User: The target is a bacterial peroxiredoxin.

Target sequence: MSGGAGVSGEAGSVPDTAPVVVLISADPRRSHRANEAMRIGLGVVAGENDVTFVLTGPGVHLLDADTDELVDGDDIARFRANLRALGIPFHVEADAIPSDADWNADRHEVVPITRERIAELVRQGRRFLAF

Starting binder: MDKFDYSAIRIIFGDEVSDELFKELVNELAKKPGATFKEFLEFVANQLEKLLKEGKVDDDAKYMVEILREALQ

Every structure and outcome here is computed, and none comes from a binding measurement.

In the binder, Asp15 (helix 1) has no steady contact, while Glu70 (helix 4) meets target Ala119 and Arg123. What are D15T and E70W predicted to do to binding?

Expert: They weaken it, so the starting design remains the running best. The mutant has no reliable pose from which to infer a reason.

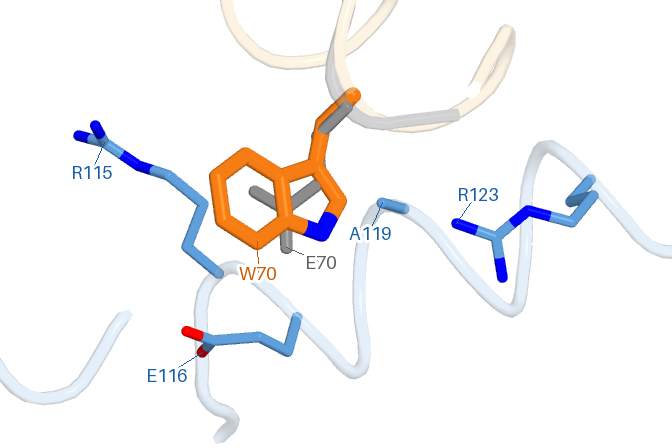
E70W near target Arg115, Glu116, Ala119 and Arg123, with the old side chain gray, the new orange and the target blue. Here and below, any dashes link polar atoms that lie close in one sampled model; the text goes by what most predictions agree on, which may be fewer bonds.

User: Binder Phe37 (helix 3) rests on target Arg123, Gly125 and Phe128, and loop residue Asp58 pairs with target Arg33. For F37H with D58M, which way does predicted binding move?

Expert: Upward, making this the running best. His37 hydrogen-bonds to the target backbone at Val122 and Gly125, and Met58 lies against target Arg30. Phenylalanine cannot donate such bonds, which may explain the gain.

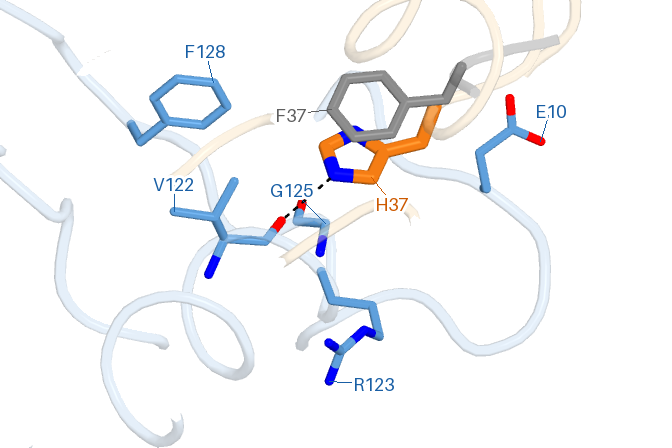
F37H near target Val122, Gly125 and Phe128.

User: In binder helix 4, Asp60 touches target Ala26 and Asp27, Ile67 touches target Leu23, Arg115 and Ile118, and Glu70 keeps its contacts. Would D60A, I67M and E70N give a stronger or weaker predicted binder?

Expert: Much weaker, so they are dropped. The placement is uncertain, though altering polar and hydrophobic contacts together may unseat the helix.

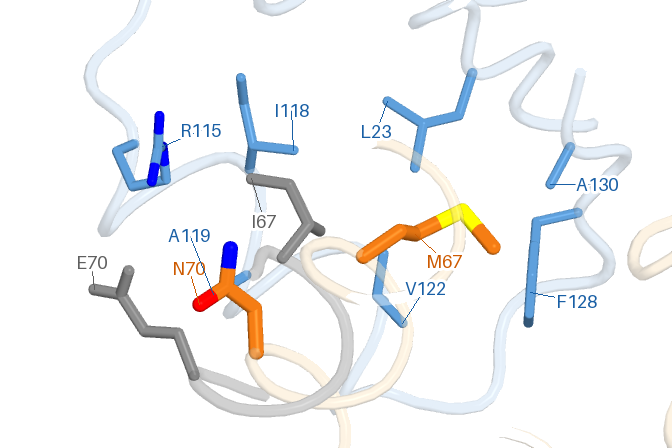
I67M and E70N laid onto the earlier pose, near target Leu23, Arg115 and Ala119.

User: Binder Met1 makes no lasting contact, and Tyr63 (helix 4) covers target Gly57 and Pro58. What should M1I with Y63R do to binding?

Expert: Predicted binding weakens greatly, and neither is kept. No dependable pose emerges, but arginine may replace a flat ring poorly here.

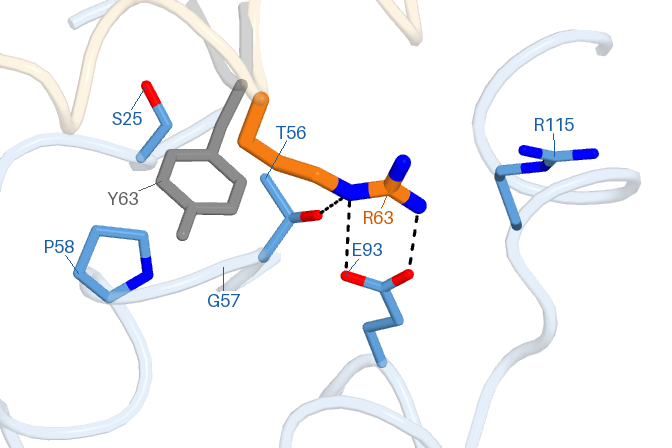
Y63R near target Gly57, Pro58 and Arg115.

User: Binder Asp5 (helix 1) and Asp59 (helix 4) pair with target Arg127 and Arg30 respectively, and Ile11 (helix 1) touches target Phe131. Which way do D5L, I11S and D59N move predicted binding?

Expert: Neither way, so the running best stands. Both salt bridges vanish, perhaps offset by Ser11 hydrogen-bonding to target Ala130 and Arg33, and by binder Phe4 reaching target Val20, Arg127 and Leu129.

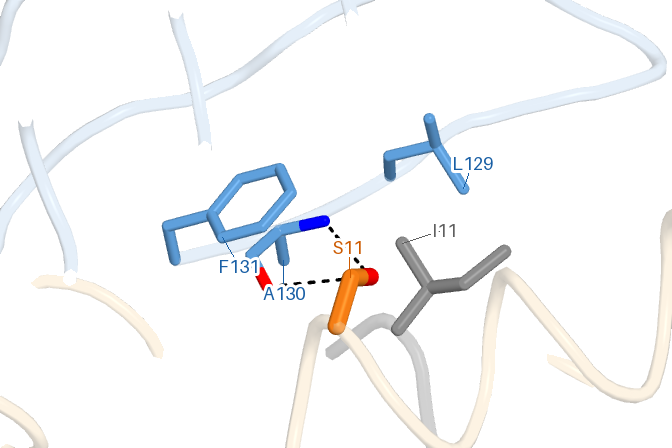
I11S near target Leu129, Ala130 and Phe131.

User: Binder His37 bonds to the target backbone, Met58 touches target Arg30, and Glu70 meets target Ala119 and Arg123. With H37Q, M58L and E70Y, is the modelled binder stronger or weaker?

Expert: Weaker, and the mutant is set aside. Gln37 keeps the hydrogen bonds, Leu58 only grazes target Ser31, and Tyr70 lies on target Arg115, Glu116 and Ala119. Losing helix 4's hydrogen bond from position 70 to target Arg123 may contribute.

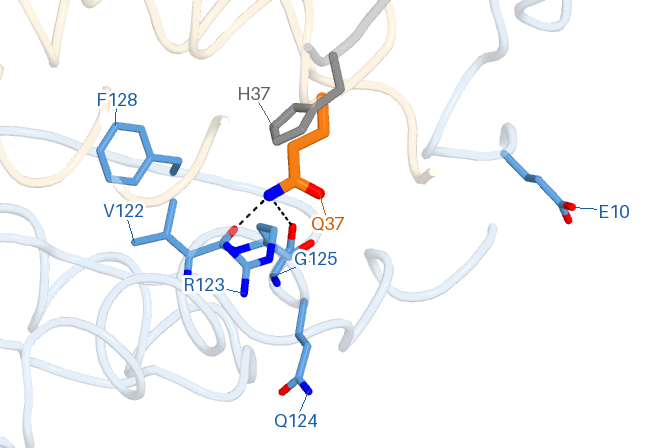
H37Q near target Val122 and Gly125.

User: What do D5T and E70L do to predicted binding, given binder Asp5's salt bridge to target Arg127 and Glu70's contacts with target Ala119 and Arg123?

Expert: They strengthen it, and both carry forward. Thr5 loses the bridge, but binder Phe4 settles on target Arg127 and Leu129. Leu70 keeps the old contacts and adds target Arg115, so an uncharged side chain may suit this spot beside target Glu116.

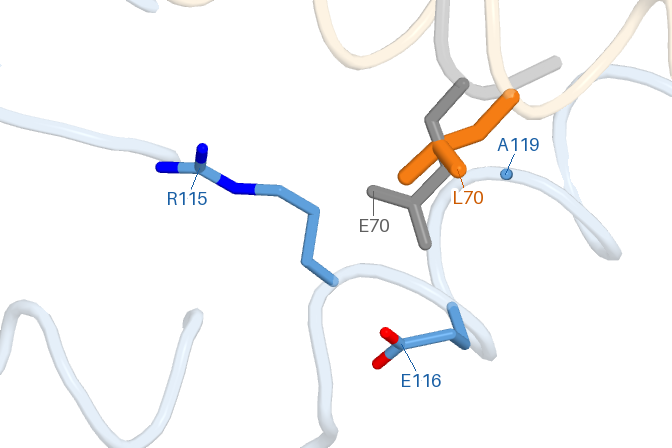
E70L near target Arg115, Glu116 and Ala119.

User: Binder Phe4 (helix 1) touches target Val20, Arg127 and Leu129, and Leu68 (helix 4) touches target Phe128. For F4W with L68Y, which direction does predicted binding take?

Expert: It holds steady, and the running best stays. Both keep their partners, and Trp4 adds target Glu10. These sites seem to accept larger rings without benefit.

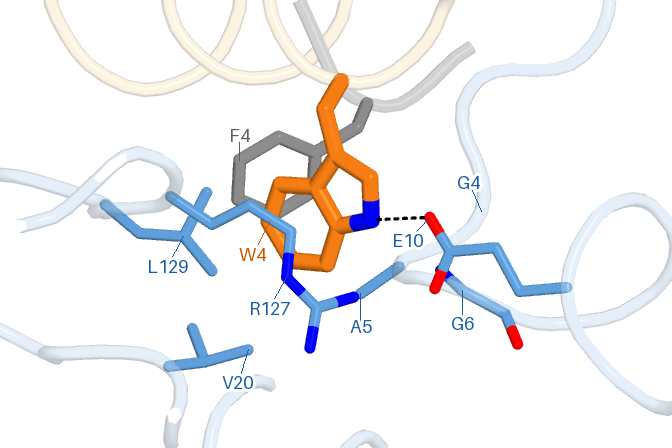
F4W near target Glu10, Val20, Arg127 and Leu129.

User: Binder Phe4 has those same partners, Ile11 touches target Arg33, Ile40 and Phe131, and Leu70 meets target Arg115, Ala119 and Arg123. Would F4L, I11A and L70E give a stronger or weaker predicted binder?

Expert: Weaker, so none is retained. Leu4 leaves its patch, Ala11 loses target Ile40, and Glu70 sits near the similarly charged target Glu116. Reduced packing and repulsion could both matter.

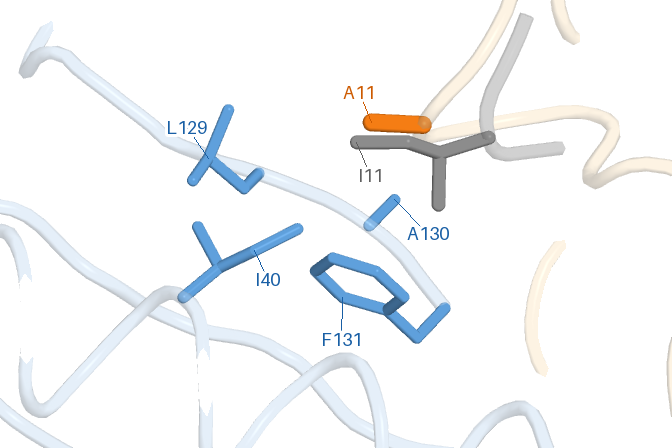
I11A near target Ile40 and Phe131.

User: Binder Met58 now has no stable contact, and Met64 (helix 4) touches target Leu23 and Ala130. What do M58D and M64T do to modelled binding?

Expert: They strengthen it greatly, giving a new running best. Asp58 pairs with target Arg30, while Thr64 keeps target Leu23 and hydrogen-bonds to target Ser25. Threonine's methyl and hydroxyl plausibly suit this mixed surface, though the credit cannot be divided. Binder Asp2 and Thr5 also engage target Arg127.

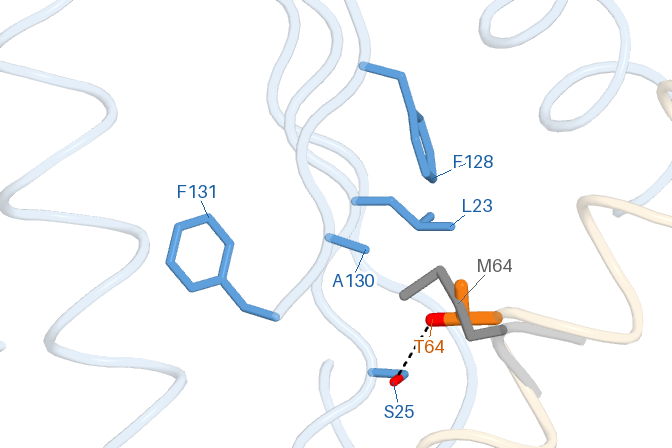
M64T near target Leu23, Ser25 and Ala130.

User: Binder Ile12 (helix 1) touches target Phe128 and Ala130, with a backbone bond to target Arg33. Binder Glu66 (helix 4) pairs with target Arg115. Which way do I12L and E66Q send predicted binding?

Expert: Sharply downward, so both are discarded. Leu12 only skims target Arg33 and Ala130, and Gln66 trades the salt bridge for a hydrogen bond. Isoleucine's branching may matter, as may the lost charge.

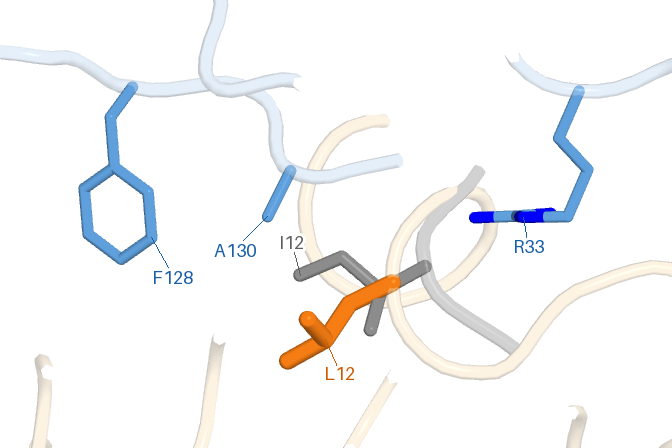
I12L near target Arg33, Phe128 and Ala130.

User: Binder Tyr6 (helix 1) and Phe22 (helix 2) lack steady contacts, and Ala61 (helix 4) brushes target Ser25. With Y6E, F22V and A61N, is the predicted binder stronger or weaker?

Expert: Stronger, and all three carry forward. Their own contacts are unchanged and do not explain it. The effect may be indirect, since binder Asp15 and Glu16 now engage target Arg33, and binder Ala71 reaches target Val122.

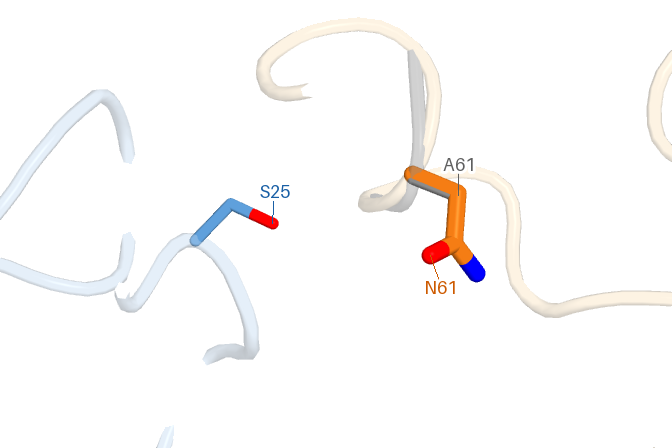
A61N near target Ser25.

User: Binder Asp58 pairs with target Arg30, Tyr63 covers target Gly57 and Pro58, and Leu68 touches target Phe128. What do D58Y, Y63R and L68E do to predicted binding?

Expert: They weaken it greatly and are dropped. Tyr58 loses contact, and Glu68 puts a charge against target Phe128. Arg63 pairs with target Glu93 but approaches the positive target Arg115. Each could be costly.

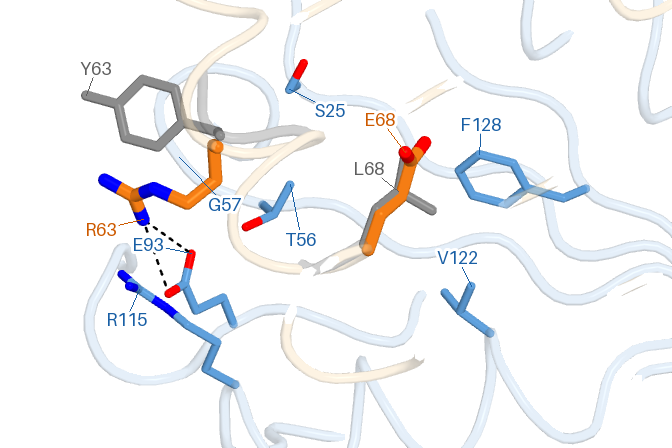
Y63R and L68E near target Glu93, Arg115 and Phe128.

User: Binder Ile12 touches target Arg33 and the Phe128–Ala130 strand, while Leu70 meets target Arg115 and Arg123. For I12E with L70Q, which way does predicted binding go?

Expert: Steeply down, leaving the running best unchanged. Glu12 stays on the strand, hydrogen-bonding to target Ala130, and Gln70 shifts to target Glu116 and Ala119. Polar groups probably replace the hydrophobic packing poorly.

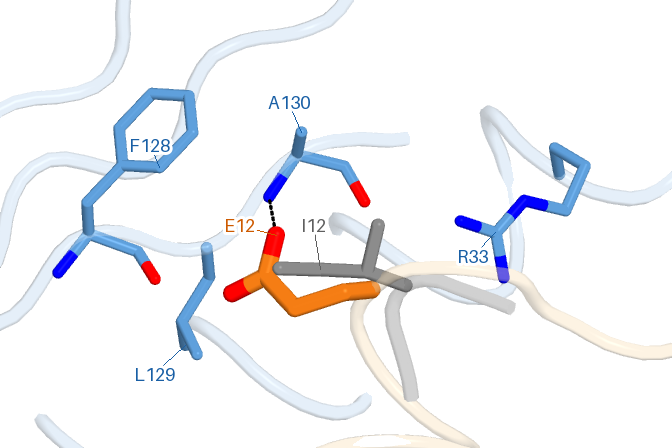
I12E near target Arg33, Phe128, Leu129 and Ala130.

User: In binder helix 1, Ala8 grazes target Phe128 and Leu129, and Ile11 touches target Arg33, Ile40, Leu129 and Phe131. Would A8M and I11D give a stronger or weaker modelled binder?

Expert: Weaker, so neither stays. Met8 lies on target Arg127 and Leu129, perhaps displacing binder Phe4, which loses target Val20 and Leu129. Asp11 keeps its neighbors but brings a charge among hydrophobic residues.

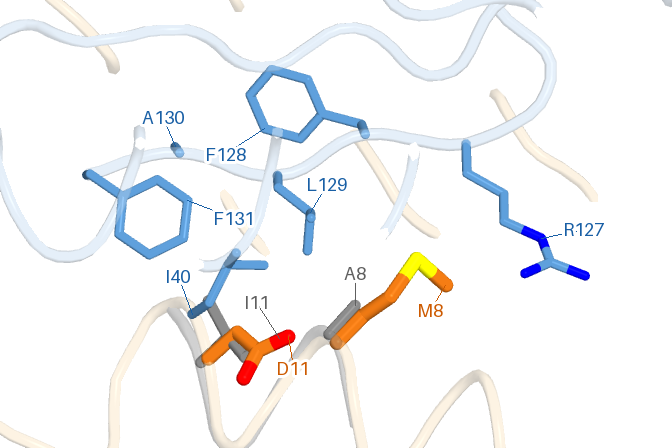
I11D and A8M near target Ile40, Arg127, Leu129 and Phe131.

User: Binder Asp2, in the opening loop, pairs with target Arg127, and Ile12 still meets target Arg33 and the strand. What do D2S and I12P do to predicted binding?

Expert: They weaken it greatly and are not kept. Ser2 loses the salt bridge, and Pro12 makes only glancing contact with target Arg33 and Ala130. Proline's rigid ring may distort this stretch of backbone.

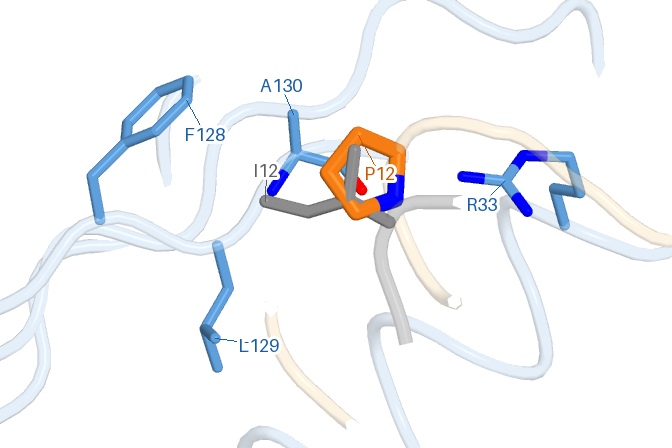
I12P near target Arg33, Phe128, Leu129 and Ala130.

User: Which design is best overall, and what does this target want?

Expert: The best carries Y6E, F22V and A61N on top of D5T, F37H, M64T and E70L, with Asp58 restored. It is predicted to bind far better than the start, with a confidently modelled interface.

Final binder: MDKFTESAIRIIFGDEVSDELVKELVNELAKKPGATHKEFLEFVANQLEKLLKEGKVDDDNKYTVEILRLALQ

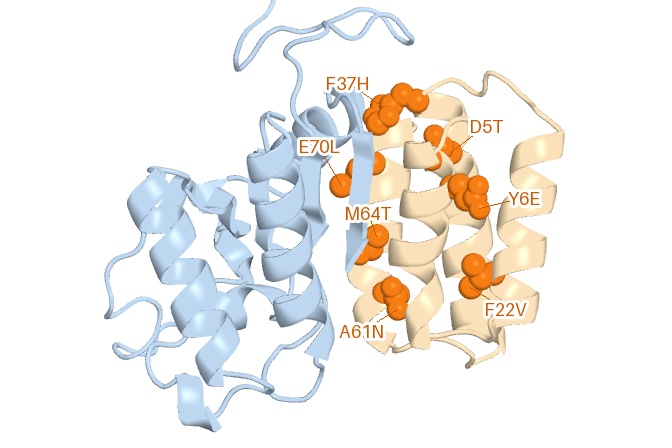
The final complex, with the target pale blue, the binder pale orange and side chains that differ from the start as orange spheres.

Substitutions always come in groups, so individual preferences are inferences. The predictions favor hydrophobic cover for the target's Phe128–Phe131 strand, supplied by an aromatic ring at binder position 4, isoleucines at 11 and 12, and leucines at 41 and 68. Binder helix 4 adds Tyr63 over target Gly57 and Pro58, Ile67 against target Leu23 and Ile118, and Leu70 on target Arg115.

Around that packing, they favor acidic binder residues at 2, 15, 58, 60 and 66, facing the target's arginines. They also favor hydrogen-bonding side chains at binder positions 37, for the target backbone at Val122 and Gly125, and 64, for target Ser25.

The predictions argue against replacing binder Ile12, even with leucine, and against arginine at 63, acidic residues at 11 or 68, and polar or bulky aromatic side chains at 70.